Interviewer: What surface does this nanobody cover on its target, a GyrI-like small molecule binding domain-containing protein?

The target sequence is: MILYHVTTDESLDNILKEGLKPLIGQRSEKIEEHPAVYLFPTIDDLTDALYGWLGNEFEDYEGDLHTLKVDIPDNFKVEKTCEYEVCSYKPIPPEYIAYLRKEYF

The starting nanobody is: QVQLVESGGGLVQAGDSLRLSCAASGRTISDAHNGWFRQALGKEREFVAVIRRRTGKTYYTDSVKGRFTISRDNAKNTVYLQMNSLKPEDTAVYYCARYERRGFLVSREASEWDYWGQGTQVTVSS

Computed backbone of the complex, before any changes:
């Protein structure tokens, strides 16, 4: 199953070396929110988010954004959060993660 | 409410430089993305360059990278396109444009841009 993740200059090398770790607050801050890794089912879902709601969080970010390809086994559990987003409550090891492209205009 | 007025076009020889200006009124240039497009005879309007709101980060189409520089002067509410090492292939009507949609990505499709100037002709002869 192929999924996509976008990250910053600052996080890129760590993610490629150690993988994606579930974190609180990646999408929203809530009391009692469980740590999660958020992923996009398609590159188009990610691109639409970067034109809108996700991209708004990076409007003033001066670095580059980077898209990663996340190729997980079909039995790796992910949960749908909405039509354009899934999450994992487990770490994603770096062997499932590959660099895809730098995001810009 | 928003007006964009280009100036500085003309007829030049290959290798020459020109500076285009885009004077904006009605809104502050640094509150939106500003860009330049061009349209050669018989072709569609194509993206040339953009300068991002607030940060001033710039991006260029490959054919002009290293030769053209977009900049802005907030005090004059004006966007510039410095065009160096001009080639006959740069011959076009040049348009400045304003993109007010938020987000990280800025569309290179002309139809997604909100406000346009009337254009200024640049002709580069051999």
């Amino acid at each position: 199953m192929i999924l996509y993740h976008v990250t910053t200059d600052e996080s890129l090398d760590n993610i490629l070396k150690e993988g994606l770790k579930p974190l609180i607050g990646q999408r929203s801050e809530k009391i009692e929110e469980h740590p999660a890794v958020y992923l996009f089912p398609t590159i188009d879902d990610l691109t639409d988010a970067l034109y809108g709601w996700l991209g708004n969080e990076f409007e003033d970010y001066e670095g580059d954004l980077h898209t990663l390809k996340v190729d997980i086994p079909d039995n790796f559990k992910v949960e749908k959060t909405c039509e354009y987003e899934v999450c994992s409550y487990k770490p994603i090891p770096p062997e499932y993660i590959a660099y895809l492209r730098k995001e810009y205009f | 409410q928003v007006q964009l007025v280009e100036s500085g076009g003309g007829l030049v020889q290959a290798g020459d430089s020109l500076r285009l200006s885009c004077a904006a009124s009605g809104r502050t240039i640094s509150d939106a993305h500003n860009g330049w497009f061009r349209q050669a005879l018989g072709k569609e309007r194509e993206f040339v360059a953009v300068i991002r709101r607030r940060t001033g980060k710039t991006y260029y189409t490959d054919s002009v990278k290293g030769r053209f520089t977009i900049s802005r002067d907030n005090a004059k509410n004006t966007v510039y396109l410095q065009m160096n090492s001009l080639k006959p292939e740069d011959t076009a009507v040049y348009y400045c444009a304003r993109y007010e949609r938020r987000g990280f990505l800025v569309s290179r499709e002309a139809s997604e841009w909100d406000y346009w100037g009337q254009g200024t002709q640049v002709t580069v002869s051999s």

Designer: It covers a largely hydrophobic patch, including target L50, Y51, F58, L65 and the terminal F105, and an acidic loop from target E59 to D64. The binder's CDR3 loop lies mainly on the patch, while CDR2 brings positive charges to the acidic loop. All structures and binding effects here are computed estimates that experiments would have to confirm.

Interviewer: The first mutation is G to F at position 103, where the binder's backbone hydrogen-bonds to target N56. Does it leave affinity intact?

Designer: No, predicted affinity drops, and no reliable bound arrangement emerges. This turn may need glycine's small size or flexibility. The parent sequence, meaning the best so far, stays unchanged.

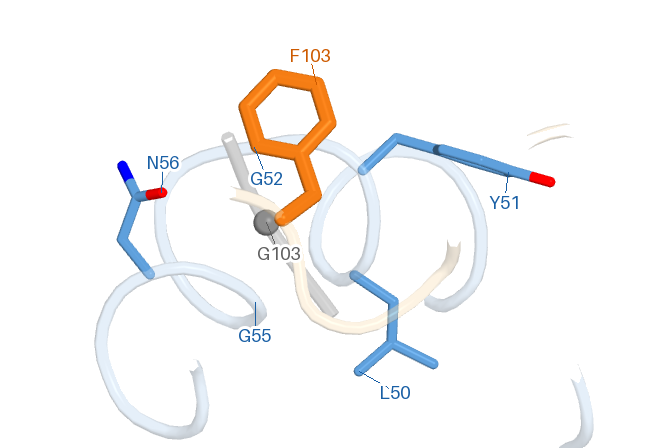
G to F at position 103 near target L50, Y51 and N56, with the old side chain gray, the new one orange and target residues blue. In every panel, a dashed line is a polar contact in that particular model; the text counts only contacts that most of the models share.

Interviewer: Take V to L at position 106 with R to W at position 108. The valine rests against target F105, and the arginine hydrogen-bonds to that residue's backbone. Can this design out-bind the parent sequence?

Designer: No, it is predicted to fall short. Its placement is uncertain, and this pairing cannot tell us which mutation is responsible.

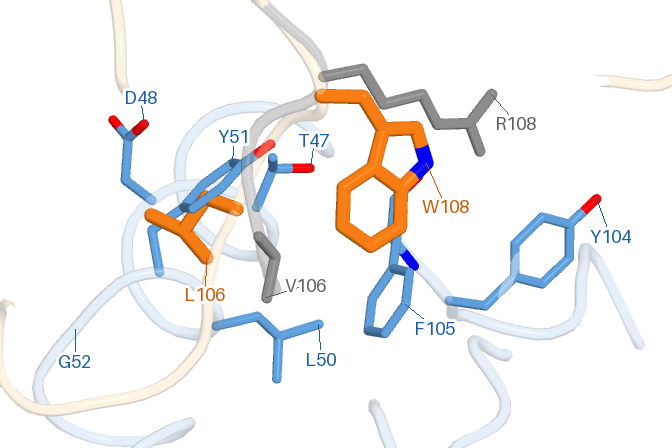
V to L at position 106 and R to W at position 108, laid onto the earlier design's pose near target Y51, Y104 and F105.

Interviewer: V to A at position 106 shortens that same contact with target F105. Does it bind less well?

Designer: Yes, less well in the prediction, with no clear docking position. Alanine may be too short to reach the ring.

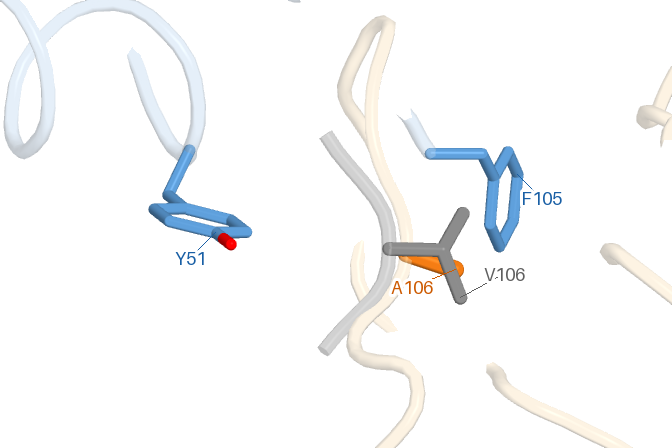
V to A at position 106, with target Y51 and F105.

Interviewer: Binder L105 nestles against target T47, L50 and Y51, with a backbone hydrogen bond to L50. Does L to T at position 105 lose or gain affinity?

Designer: It loses predicted affinity, and its contacts cannot be assigned confidently. A smaller, polar side chain probably suits this hydrophobic surface poorly.

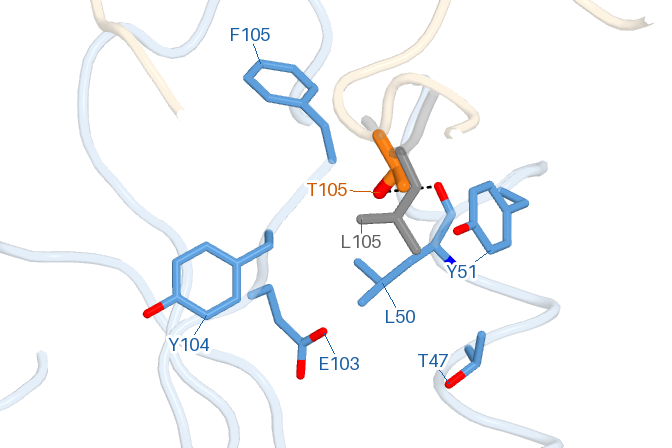
L to T at position 105, with target T47, L50 and Y51.

Interviewer: Binder R53 forms a salt bridge with target E59. Does R to Y at position 53 make the binder stick better?

Designer: No, modelled binding worsens, and the pose is unsettled. Tyrosine lacks the positive charge that likely helps hold CDR2 against the acidic loop.

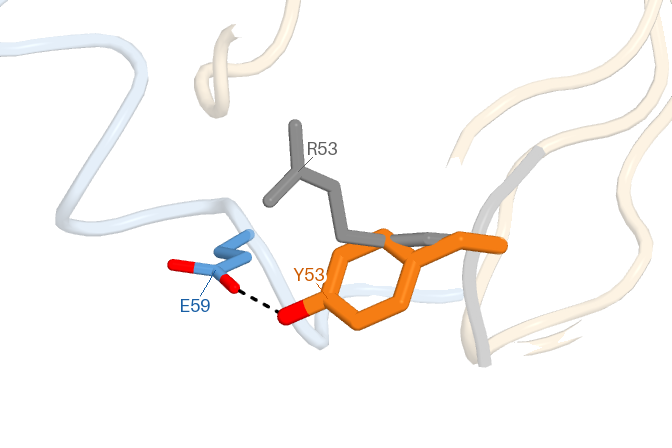
R to Y at position 53, with target E59.

Interviewer: Back at the leucine touching target T47, L50 and Y51, does L to V at position 105 improve or worsen binding?

Designer: It worsens computed binding, again without a dependable pose. Since valine and threonine both fall short, leucine's reach seems to matter beyond hydrophobicity alone.

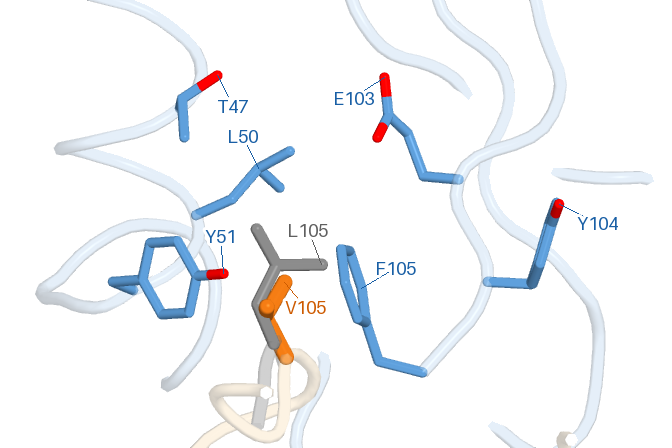
L to V at position 105, with target T47, L50 and Y51.

Interviewer: Binder Y59 lies against target Y104 and F105. Does Y to Q at position 59 preserve affinity?

Designer: Predicted affinity actually increases, so this becomes the parent sequence. Glutamine still touches both rings, and binder R52 gains a hydrogen bond to the backbone of target E59. A slimmer side chain may let CDR2 settle more comfortably.

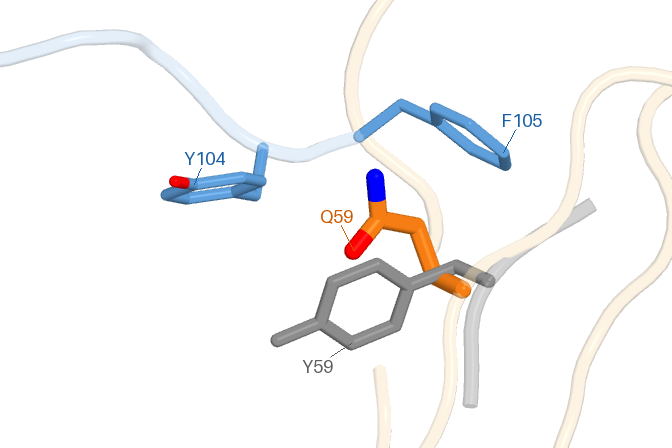
Y to Q at position 59, with target Y104 and F105.

Interviewer: Q to W at position 59 replaces that glutamine beside target Y104 and F105. Can it out-bind the parent sequence?

Designer: No, it falls short in the prediction. Tryptophan touches the same rings, but binder K57 and F104 lose contact with target F105. Bulk here may disturb the neighbouring packing, so glutamine stays.

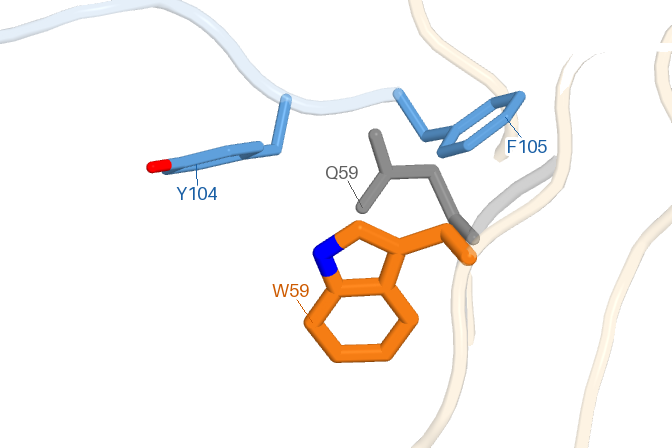
Q to W at position 59, with target Y104 and F105.

Interviewer: Binder R102 touches target N56 and forms a salt bridge with target E59. With R to I at position 102, does the design bind less well?

Designer: Yes, it is expected to bind less well. Isoleucine still meets N56 but cannot form the salt bridge, plausibly leaving bulk without a compensating charge. Binder Q59 also loses target Y104, and binder L105 loses target T47.

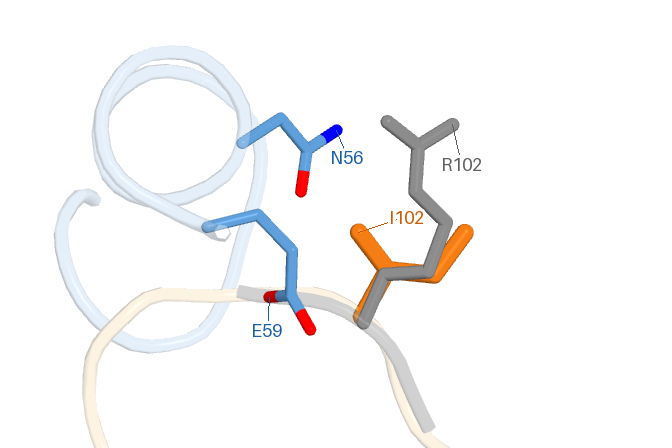
R to I at position 102, with target N56 and E59.

Interviewer: R to G at position 102 removes the side chain that meets target N56 and E59. Is affinity lost or gained?

Designer: Predicted affinity is gained, and glycine joins the parent sequence. It only grazes the target, and binder L105 loses target T47. However, binder R52 now hydrogen-bonds to the backbone of target F58, and the backbone of binder G103 bonds to target E59. Glycine may permit a loop shape worth more than the salt bridge.

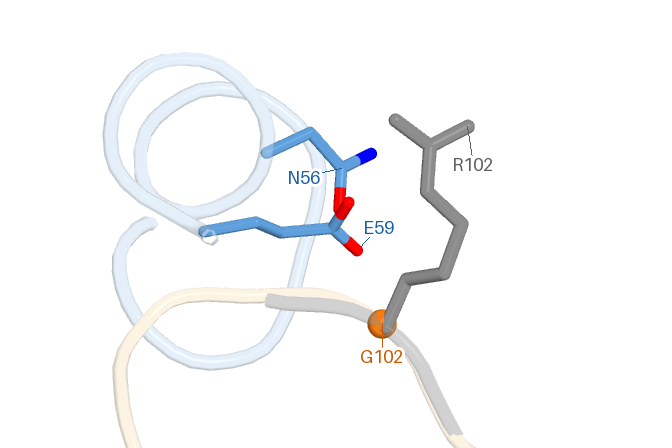
R to G at position 102, with target N56 and E59.

Interviewer: That glycine just brushes target Y51, N56 and E59. Does G to N at position 102 make the binder stick better?

Designer: No, modelled binding gets worse. Asparagine touches just as lightly, while binder R52 and K57 lose hydrogen bonds to the backbones of target F58 and G63, respectively. The cost looks indirect, perhaps through loop shape.

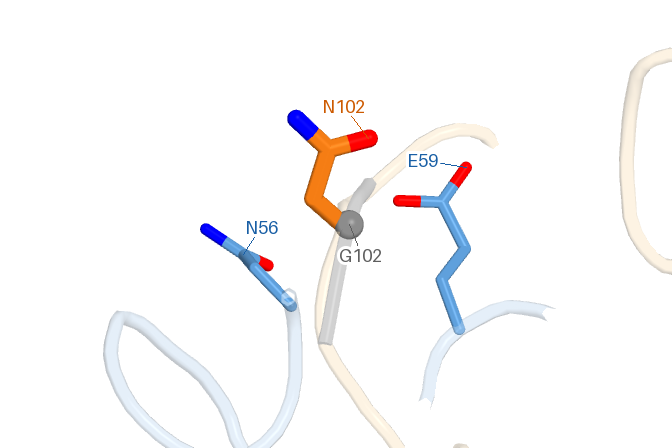
G to N at position 102, with target N56 and E59.

Interviewer: From the same lightly touching glycine, does G to L at position 102 improve or worsen binding?

Designer: It worsens predicted binding. Leucine finds no real packing, binder R52 loses its bonds to the backbone of target F58 and E59, and binder R53 loses a salt bridge with target D60. A side chain here may shift how CDR2 sits.

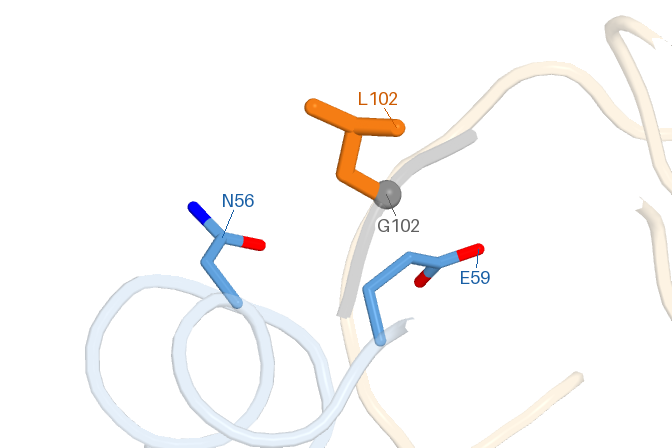
G to L at position 102, with target N56 and E59.

Interviewer: Binder F104 sits among target G55, F58, L65, E103 and F105, with backbone hydrogen bonds to target L50 and G55. Does F to I at position 104 leave affinity intact?

Designer: No, predicted affinity drops sharply, and no trustworthy pose remains. The ring probably anchors the loop in a pocket that the smaller, branched isoleucine cannot fill.

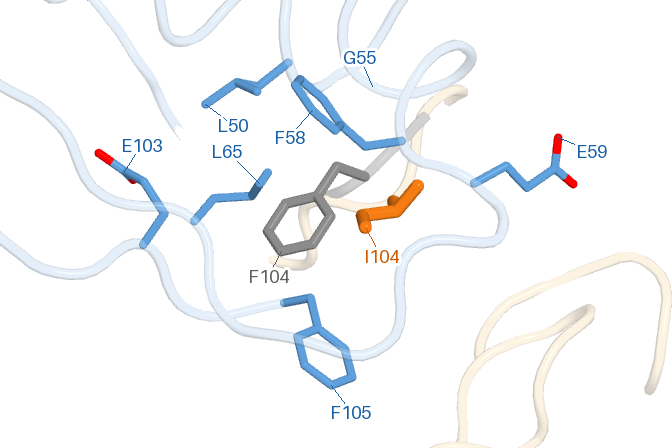
F to I at position 104, with target G55, F58, L65, E103 and F105.

Interviewer: G to S at position 102 changes the glycine skimming target Y51, N56 and E59. Can this design out-bind the parent sequence?

Designer: No, it is computed to fall short. Serine makes little contact, and the links from binder R52 to target F58, binder R53 to target D60 and binder G103 to target E59 disappear. Even a small side chain carries a cost, suggesting that glycine's backbone freedom matters.

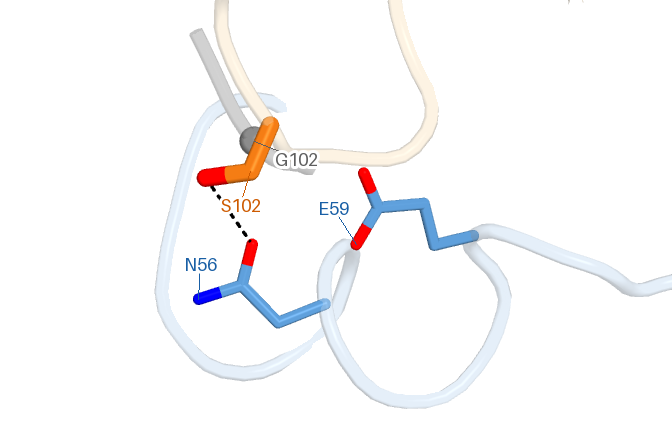
G to S at position 102, with target N56 and E59.

Interviewer: Consider V to L at position 106 alone, where valine leans on target F105. Does it bind less well?

Designer: Yes, far less well in the prediction. Leucine still meets F105, but binder R52 loses its bond to target F58, and binder R53 its salt bridge with target D60. Extra length may displace the binder. With alanine also worse, the fit appears specific to valine's size.

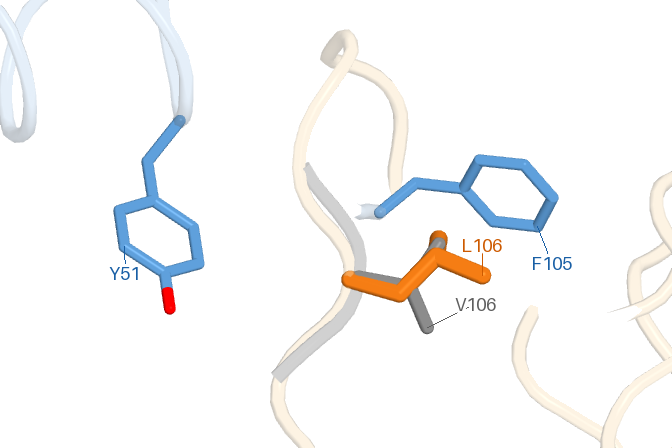
V to L at position 106, with target Y51 and F105.

Interviewer: Now take R to K at position 101 with S to A at position 107. The arginine has no consistent target contact, and the serine only grazes target Y51. Does the design lose or gain affinity?

Designer: It gains predicted affinity, and both mutations are kept. Lysine likewise has no steady contact, and alanine still grazes Y51. Binder R108 regains its hydrogen bond to the backbone of target F105, while binder K57 loses contact with target E62. These contacts don't clearly explain the gain, and neither mutation can take sole credit.

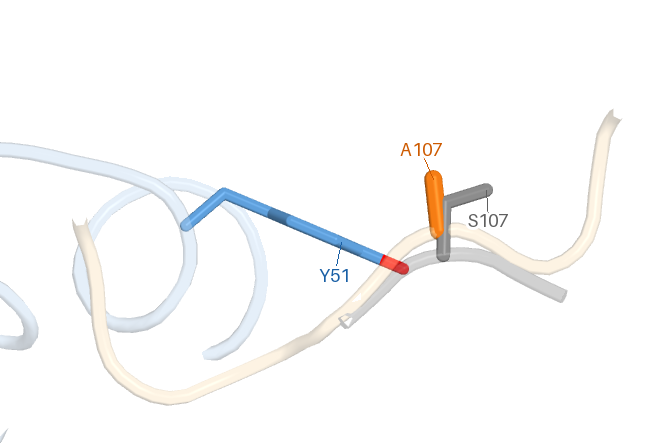
S to A at position 107, with target Y51.

Interviewer: Which design comes out best overall?

Designer: That last one, combining Y to Q at position 59, R to K at position 101, R to G at position 102 and S to A at position 107. It is predicted to bind far better than the start, with moderate confidence in the interface.

Its sequence is: QVQLVESGGGLVQAGDSLRLSCAASGRTISDAHNGWFRQALGKEREFVAVIRRRTGKTQYTDSVKGRFTISRDNAKNTVYLQMNSLKPEDTAVYYCARYEKGGFLVAREASEWDYWGQGTQVTVSS

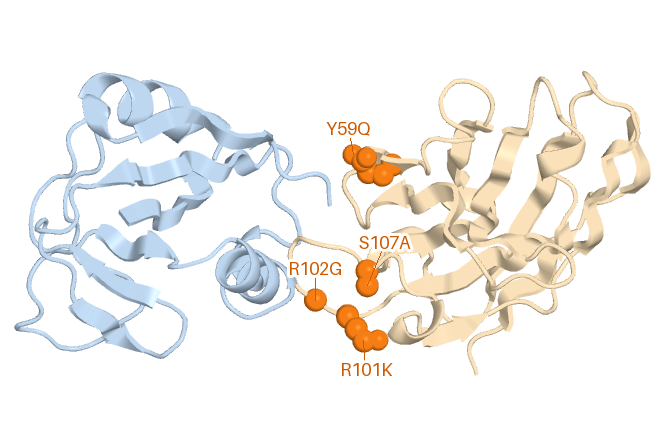
The whole final complex, with the target pale blue, the binder pale orange and side chains that differ from the start as orange spheres.

Interviewer: What does this target want from a binder?

Designer: The predictions favor a closely fitted hydrophobic CDR3 tip: an aromatic ring at binder position 104, leucine's reach at 105 and valine's size at 106, with backbone hydrogen bonds to target L50, G55 and N56. They favor glycine at binder positions 102 and 103, probably for loop shape.

In CDR2, they favor positive side chains facing the acidic loop, with binder R53, R54 and K57 forming salt bridges and R52 bonding to the target backbone, though only R53 is varied among these. Glutamine is preferred at binder position 59. The changes to avoid are large rings there, side chains on those glycines, loss of the charge at 53 and resizing of the hydrophobic tip.